Designing a minibinder against a DUF374 domain-containing protein

An arginine projects from a helix of the target, a DUF374 domain-containing protein from Alphaproteobacteria, offering a positive charge beside a stretch of nonpolar side chains. The starting design is a helical minibinder of 66 residues modelled against this surface. All structures and outcomes described here come from computation, and none was measured.

Target sequence, possibly one domain of the protein: MLAAALRAMRGSASARRFGAALAVGYISLCRRTGRWEIIGEDTRELLSSGRGRFVLALWHGRLMMLPTEMRDNVIVRAIISRNTDGEFISGLVDRYGIRTIRGSTRDRRKPGLDKGGRAAFLAGLHALKEEQDVILVLTPDGPRGPRMRCQNGVATLSVMSGVPVVPWSFSASRGRFLRSWDRFMLVLPFSRGVIAFGAPIPPPADRTAEAIEAHRLRIEAEITALTRAADAQVGRVTPVPGPAPK

Starting binder: DEEEELLNLVIEVVKNNPKNKDAAKKIFSEYITKEELKELIEKYKDRIKAEGDEELYERMKELLED

Predicted starting complex, target first:
């Protein structure tokens, strides 16, 4: 009884919304107090136009500063895990105008066998095929890694929808790499920072397994190269990628 | 609606990988179980034959074999 009540209090919707508000405030503080340079201004302007369909792909450990780059006039969908952190993440991204894609539009249910989010994958594919203008945000190495290894889903989404992949990353001079599997970069205020947009990677015209695999490898290489460039610009060494998936 | 997206995905993968059953299975195996694929193929049998022909239907059934 008492233990259950304490867990309910810690997990309350009000506490999660308050925590999300604090996180937004902290992210904004880091963005405003730092000196941020943009790599790939042409791509940034393209995405900010509100026109076209893109997959925006970034490593899970480089998520923190992404919301600050989303514009009100741009339709953004993000694939979010359905686990216990989902309500906190949803509250955070809602304050930036980002809509989430989860098993159903409001649901906490999991897809059948597919722990990696079959419903989310299919909803993302549907959005890329049917919406006139949309940016679909995803982390190809998530939710469980290996770190900085592109899983099949992003390449399949891009090839089957015909939508290009835009690599994205950031770095900060006062960033701290957490000890998590993704080496999450926690930004501190007053950083020299880089926000980096990679050139769009067009999908191959053919939809063979070989073409999808080549696209996956290119996406992985481009996000990592962009991440290394951002880190180098602020004097950091990029964490070592996890083991390649079989 | 989700079912139709899944069917379309499987059809496109099979059509684009005519000689490599294992490669086709690799693309979608994370998203559909063998039992679900069997049910999907049976439910949409007529549509699958309309999309390709008997050969497409037979190739999709081959995905159920190991």
């Amino acid at each position: 009884m008492l233990a259950a009540a304490l867990r309910a209090m810690r997990g309350s919707a009000s506490a999660r919304r308050f925590g999300a508000a604090l996180a937004v405030g902290y992210i904004s503080l880091c963005r405003r107090t730092g000196r941020w340079e943009i790599i790939g201004e042409d791509t940034r302007e393209l995405l900010s136009s509100g026109r076209g369909r893109f997959v925006l792909a970034l490593w899970h450990g480089r998520l923190m500063m992404l919301p600050t780059e989303m514009r009100d006039n741009v339709i953004v969908r993000a694939i979010i895990s359905r686990n216990t952190d989902g309500e906190f993440i949803s509250g955070l991204v809602d304050r930036y105008g980002i809509r989430t894609i989860r098993g159903s539009t409001r649901d906490r249910r999991k897809p059948g066998l597919d722990k990696g989010g079959r419903a989310a994958f299919l909803a993302g594919l549907h959005a890329l095929k049917e919406e006139q203008d949309v940016i679909l945000v995803l982390t190809p190495d998530g939710p469980r890694g290996p770190r900085m290894r592109c899983q099949n889903g992003v390449a399949t989404l891009s090839v089957m929808s015909g939508v290009p992949v835009v690599p994205w990353s950031f770095s900060a001079s006062r960033g701290r790499f957490l000890r998590s599997w993704d080496r999450f970069m926690l930004v501190l205020p007053f950083s020299r920072g880089v926000i980096a947009f990679g050139a769009p990677i067009p999908p191959p015209a053919d939809r063979t397994a070989e073409a999808i695999e080549a696209h996956r490898l290119r996406i992985e290489a481009e996000i990592t190269a962009l991440t290394r460039a951002a880190d180098a610009q602020v004097g950091r060494v990029t964490p070592v990628p996890g083991p390649a998936p079989k | 609606d989700e079912e139709e997206e899944l069917l379309n995905l499987v059809i496109e993968v099979v059509k684009n990988n005519p000689k490599n059953k294992d490669a086709a299975k690799k693309i979608f195996s994370e998203y559909i179980t063998k039992e679900e694929l069997k049910e999907l193929i049976e439910k949409y049998k007529d549509r699958i034959k309309a999309e390709g022909d008997e050969e497409l239907y037979e190739r999709m059934k081959e995905l159920l074999e190991d």

The arginine is the target's Arg118. Every change is made in the binder, and each mutant is compared with the reference, the best design so far, which is initially the starting design.

1. What does p.Ile32Val do in the loop after the binder's second helix? Prediction: the mutant scores level with the reference and is not kept. Isoleucine only grazes the target's Leu113 and Arg118, and valine does likewise, so the missing carbon apparently contributes little.

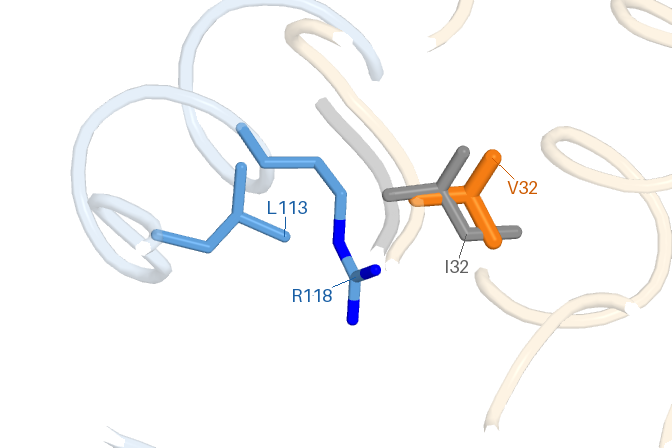
The p.Ile32Val change beside the target's Leu113 and Arg118, with the old side chain gray, the new one orange and target residues blue, as in all close-ups. Throughout, dashed lines are the polar contacts of just the one model drawn; only those that persist from model to model count as bonds in the text.

2. How does p.Glu5Ile fare in the first helix? Prediction: it is expected to make little difference, and the reference stays. Glutamate rests against the target's Leu122 and His126 and hydrogen-bonds to the histidine. Isoleucine keeps the packing without the bond, while the binder's Leu9 gains contact with the target's Met160. Either the bond matters little or the nonpolar contact offsets its loss.

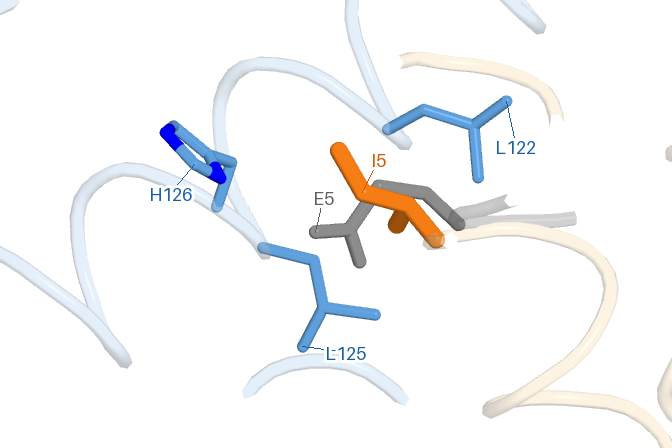
The p.Glu5Ile change with the target's Leu122, Leu125 and His126.

3. What follows from p.Glu30Ile in the second helix? Prediction: the mutant comes out behind. Glutamate merely brushes the target's Leu113 and Asn152, yet with isoleucine the complex cannot be modelled confidently. Such light contacts do not explain the loss, though a polar side chain may suit this exposed edge better.

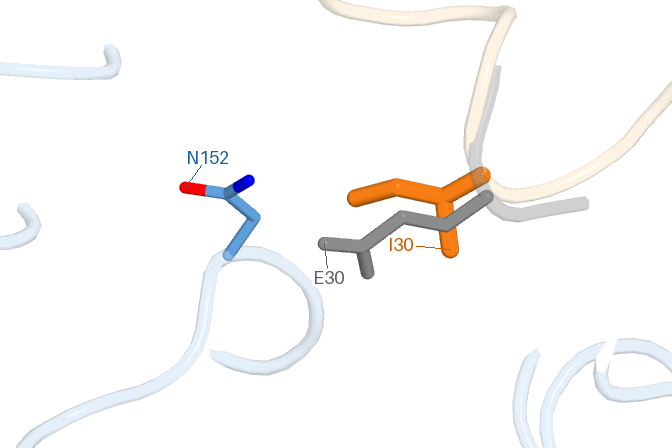
The p.Glu30Ile change near the target's Asn152.

4. What is the effect of p.Glu36Asp in the third helix? Prediction: the two designs score about the same, so Glu36 remains. Both acids form a salt bridge with the target's Arg118, suggesting that the shorter side chain has enough reach. Elsewhere, the binder's Glu12 gains contact with the target's Met160.

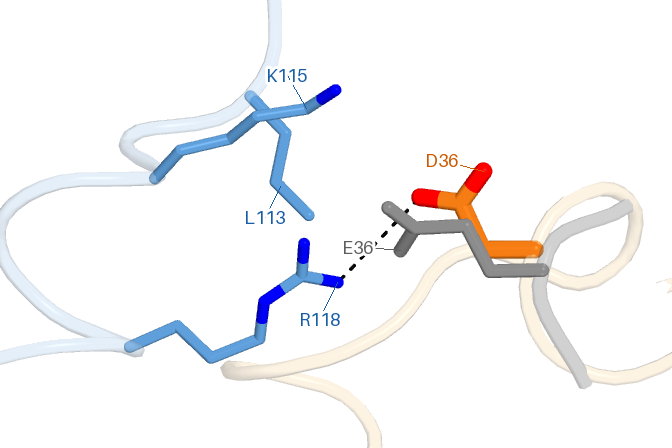
The p.Glu36Asp change with the target's Leu113, Lys115 and Arg118.

5. How do p.Glu5Lys and p.Glu36Gly fare together? Prediction: the pair is expected to hurt. In the reference, Glu5 meets the target's Leu122 and His126, and Glu36 pairs with its Arg118. The mutant has no reliable placement. Reversing one charge and deleting another could weaken attraction to a basic surface, but the share of each change is unknown.

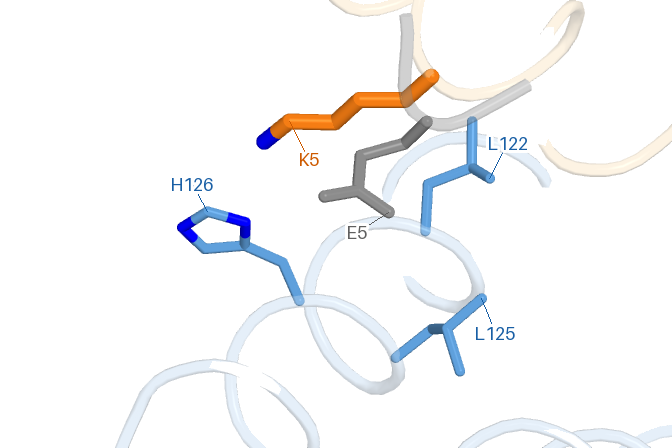
The p.Glu5Lys change with the target's Leu122, Leu125 and His126.

6. Does p.Asp1Glu, at the binder's amino terminus, alter the outcome? Prediction: the mutant comes out even and is set aside. Neither acid makes lasting contact with the target, and the charge is conserved. The binder's Glu30 settles against the target's Asn152, without evident benefit.

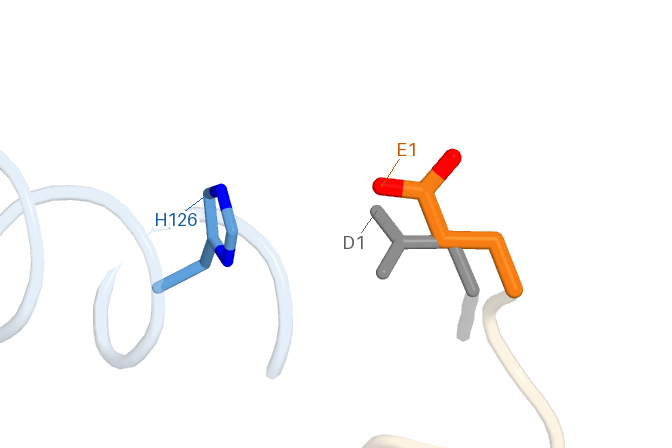
The p.Asp1Glu change, drawn with the target's His126.

7. What happens with p.Glu2Lys at the start of the first helix? Prediction: the mutant scores far below the reference. Glutamate forms a salt bridge with the target's Arg118 and lies against its Leu122, whereas lysine leaves the binder's position uncertain. The likely cause is that attraction to the arginine becomes repulsion.

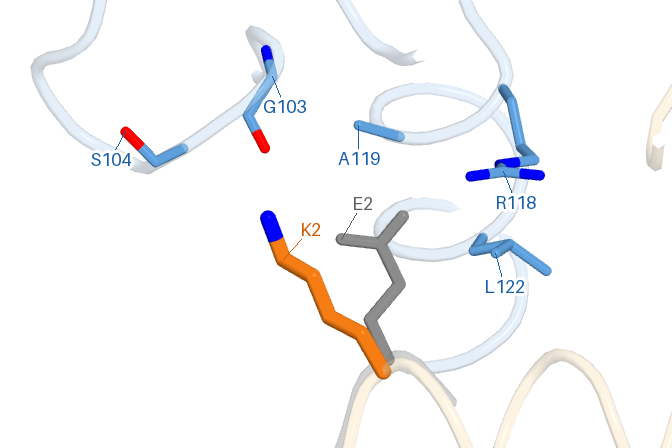
The p.Glu2Lys change, overlaid on the reference's pose, with the target's Arg118, Ala119 and Leu122.

8. How is p.Ile32Phe received in the loop? Prediction: it is expected to hurt. Isoleucine's light touch on the target's Leu113 and Arg118 gives way to a model with no dependable arrangement. Since valine is tolerated, the ring may be too bulky, either for the interface or for the binder's own fold.

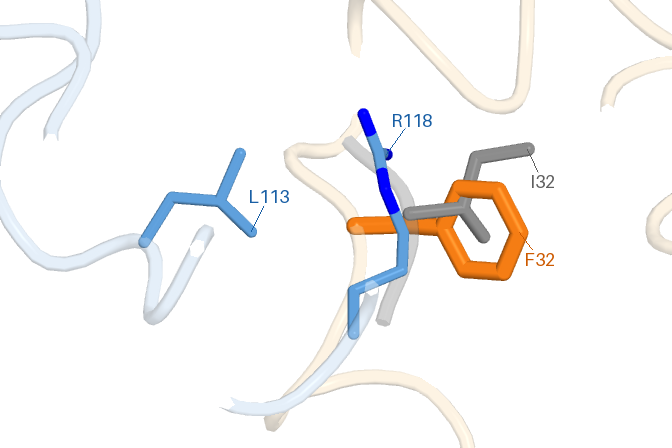
The p.Ile32Phe change beside the target's Leu113 and Arg118.

9. What about p.Ile32Lys at the same position? Prediction: this mutant falls far behind. Isoleucine skims the target's Leu113 and Arg118, but the lysine version cannot be placed with confidence. A positive charge near the arginine, or the loss of nonpolar support for the loop, could be responsible. Together, the variants suggest that position 32 suits a compact, nonpolar side chain.

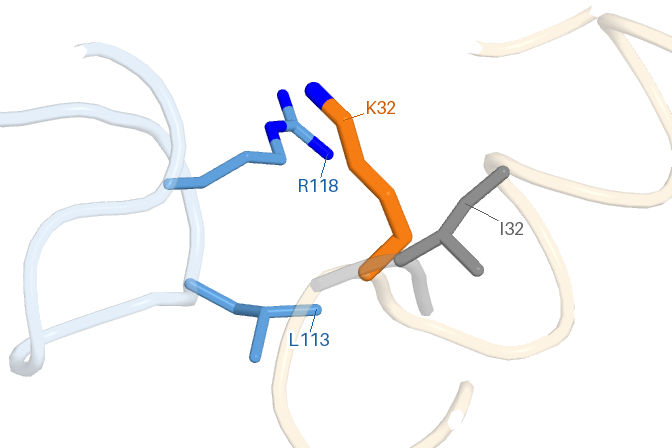
The p.Ile32Lys change, overlaid on the reference's pose, with the target's Leu113 and Arg118.

10. What does p.Ala23Ser do in the second helix? Prediction: the mutant scores above the reference and replaces it. Alanine hardly reaches the target's Ala209, while serine hydrogen-bonds to that residue's backbone. The binder's Lys26 now rests on Ala209 too, and its Ile27 adds contacts with the target's Met160 and Thr208, although its Tyr31 stops packing against the target's Arg118. A small hydroxyl probably helps seat this helix by meeting an exposed backbone group.

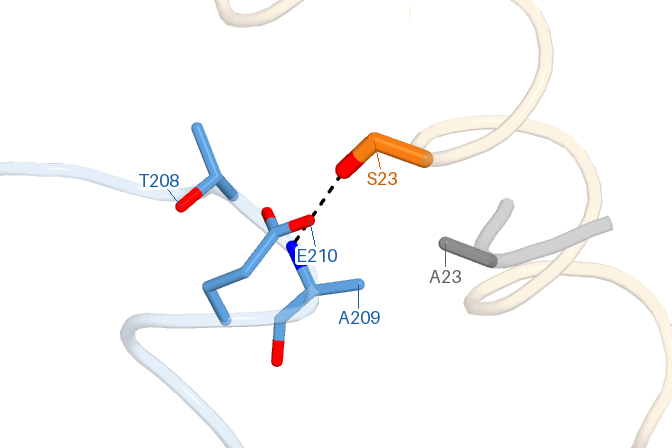
The p.Ala23Ser change with the target's Thr208, Ala209 and Glu210.

11. What results from combining p.Ile32Val in the loop with p.Leu64Ala in the fourth helix? Prediction: the mutant comes out ahead, and both changes join Ser23 in the reference. Valine still grazes the target's Arg118 but no longer its Leu113, and position 64 has no persistent target contact before or after. The binder's Ile27 also leaves the target's Met160, so the contacts do not explain the gain. Valine alone is neutral in the starting design, but neither change is tested singly alongside Ser23, and neither can take the credit.

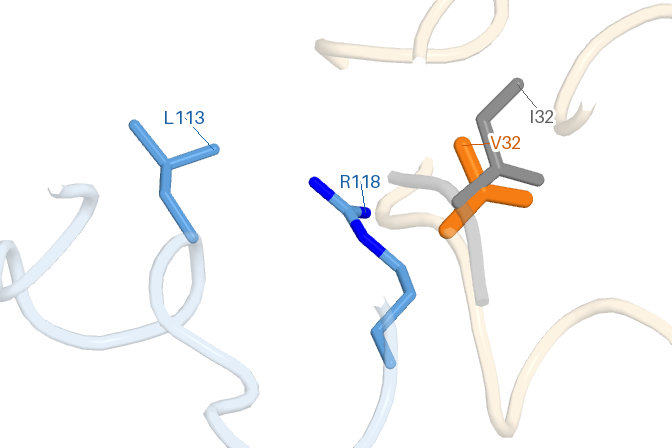
The p.Ile32Val change beside the target's Leu113 and Arg118.

12. How does p.Leu9His fare in the first helix? Prediction: it is expected neither to help nor to hurt, and Leu9 stays. Leucine touches the target's Met160, whereas histidine lies against its Phe121 and Leu125. The binder's Tyr31 also regains its packing with the target's Arg118. The ring reaches a nonpolar patch, but its polarity may cancel the benefit.

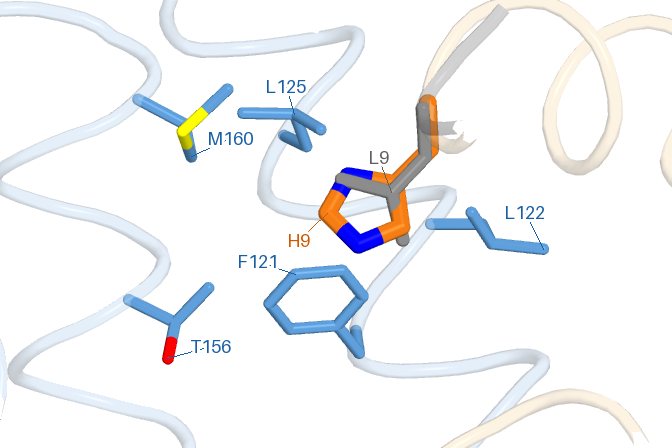
The p.Leu9His change with the target's Phe121, Leu125 and Met160.

13. What comes of p.Glu12Asp, further along that helix? Prediction: the mutant scores on a par with the reference and is not adopted. Glutamate forms salt bridges with the target's Lys129 and Arg207 and touches its Met160. The shorter aspartate keeps only the Lys129 pairing, which suggests that the longer reach is dispensable.

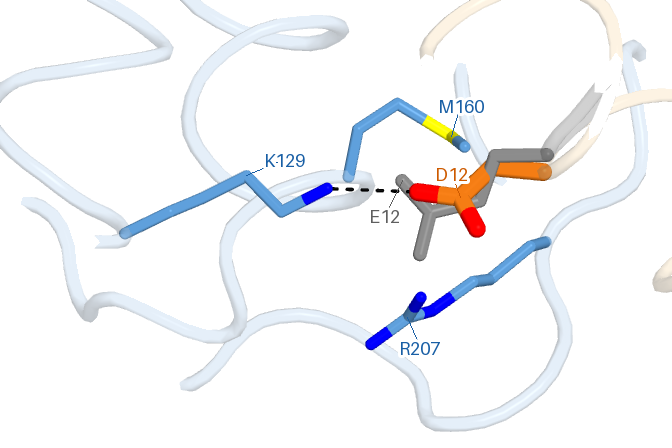
The p.Glu12Asp change with the target's Lys129, Met160 and Arg207.

14. What is the effect of p.Leu9Phe in the first helix? Prediction: it is expected to help, and the mutant becomes the reference. Leucine's contact with the target's Met160 is replaced by packing against its Phe121, Leu125 and Thr156, while the binder's Glu5 loses touch with the target's Leu122. Histidine reaches part of this patch without a gain, so the advantage plausibly comes from a larger, wholly nonpolar ring.

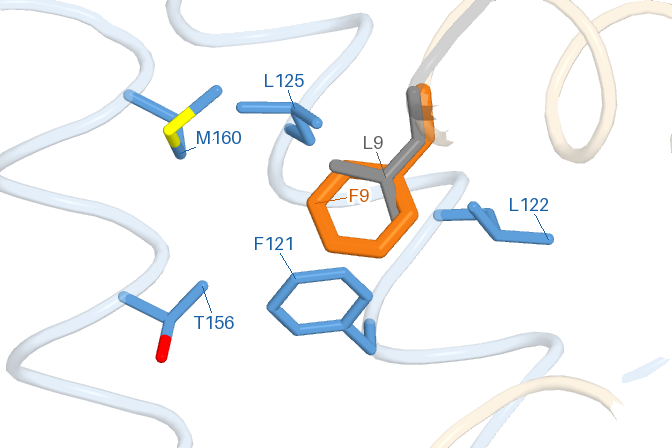
The p.Leu9Phe change with the target's Phe121, Leu125, Thr156 and Met160.

15. How does p.Leu6Tyr fare, one helical turn earlier? Prediction: the mutant scores far below the reference. Like leucine, tyrosine lies against the target's Arg118 and Leu122, and it adds a hydrogen bond to the arginine. However, the binder's Glu2 loses contact with the target's Ala119. The bulky ring may crowd the site, at a cost the new bond cannot repay.

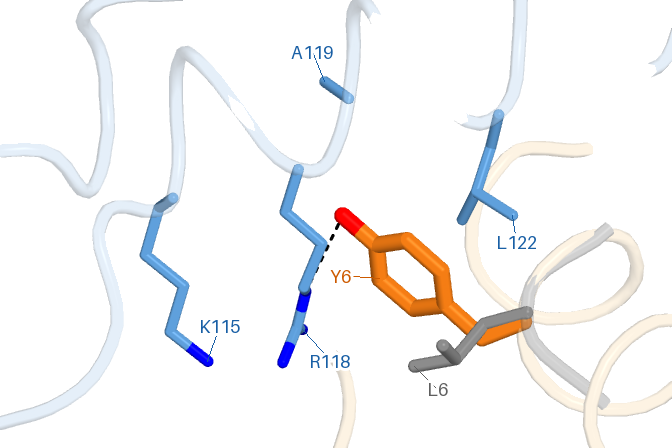
The p.Leu6Tyr change with the target's Arg118, Ala119 and Leu122.

16. And p.Leu6Phe, the same ring without a hydroxyl? Prediction: it comes out behind, though by less than tyrosine. Phenylalanine keeps leucine's contacts with the target's Arg118 and Leu122, but its neighbors shift. The binder's Phe9 trades the target's Leu125 for Met160, and its Glu5 stops packing on the target's His126. Its Asn17 moves a hydrogen bond from the target's backbone at Arg207 to Ala209, and its Tyr31 gains contact with the target's Gly117. Both rings thus seem to fit less well than leucine, with the hydroxyl perhaps adding to the strain.

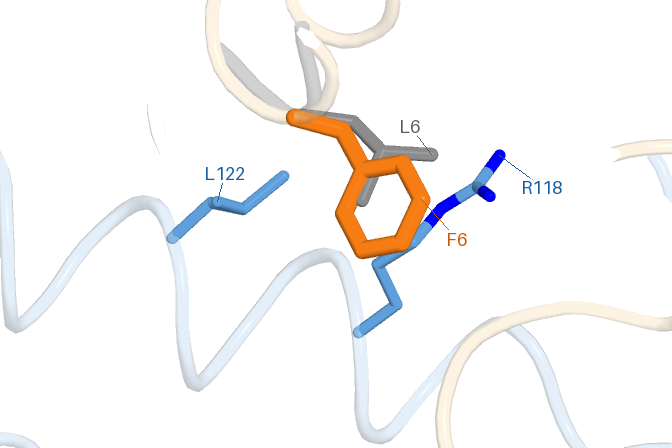
The p.Leu6Phe change with the target's Arg118 and Leu122.

17. What does p.Glu36Ile do in the third helix? Prediction: it is expected to hurt, and the reference stands. Glutamate here forms salt bridges with the target's Lys115 and Arg118, whereas isoleucine only brushes the arginine. Given the earlier tolerance of aspartate, negative charge appears to matter more than side-chain length.

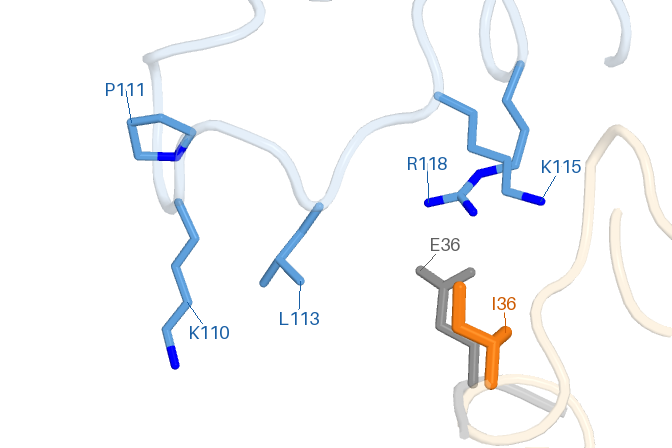
The p.Glu36Ile change with the target's Leu113, Lys115 and Arg118.

The best design overall is the mutant from paragraph 14, carrying p.Leu9Phe, p.Ala23Ser, p.Ile32Val and p.Leu64Ala. It comes out far ahead of the starting design in the prediction, and its interface is modelled with confidence.

Final binder: DEEEELLNFVIEVVKNNPKNKDSAKKIFSEYVTKEELKELIEKYKDRIKAEGDEELYERMKELAED

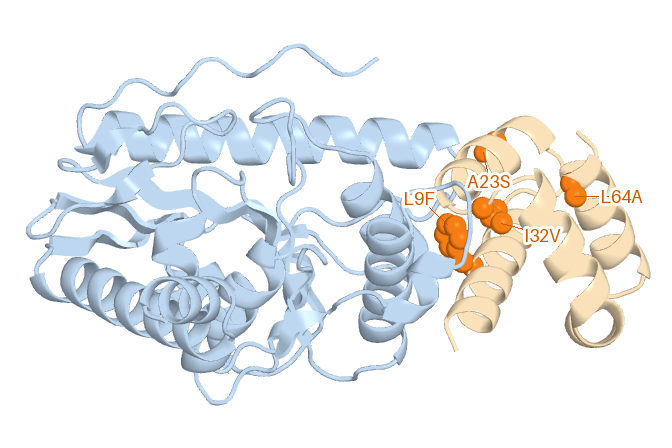
The whole final complex, with the target pale blue, the binder pale orange and side chains that differ from the start as orange spheres.

The predictions favor a binder that meets the target's Arg118 with acids, Glu2 from the first helix and Glu36 from the third, the latter also reaching the target's Lys115. Beside them, they favor leucine at binder position 6, against the target's Arg118 and Leu122, and phenylalanine at position 9, against its Phe121, Leu125 and Thr156. Serine is preferred to alanine at position 23, where it bonds to the target's backbone at Ala209. Either acid serves at position 12, opposite the target's Lys129, and position 5 accepts glutamate or isoleucine.

The binder's Tyr31, against the target's Arg118 and Phe121, and Ile27, against its Thr208, Ala209 and Ile212, also carry the modelled interface, but neither is tested by a change. The predictions favor keeping position 32 compact and nonpolar, and they argue against lysine at 2 or 32, aromatic rings at 6 or 32, and isoleucine in place of the acids at 30 or 36.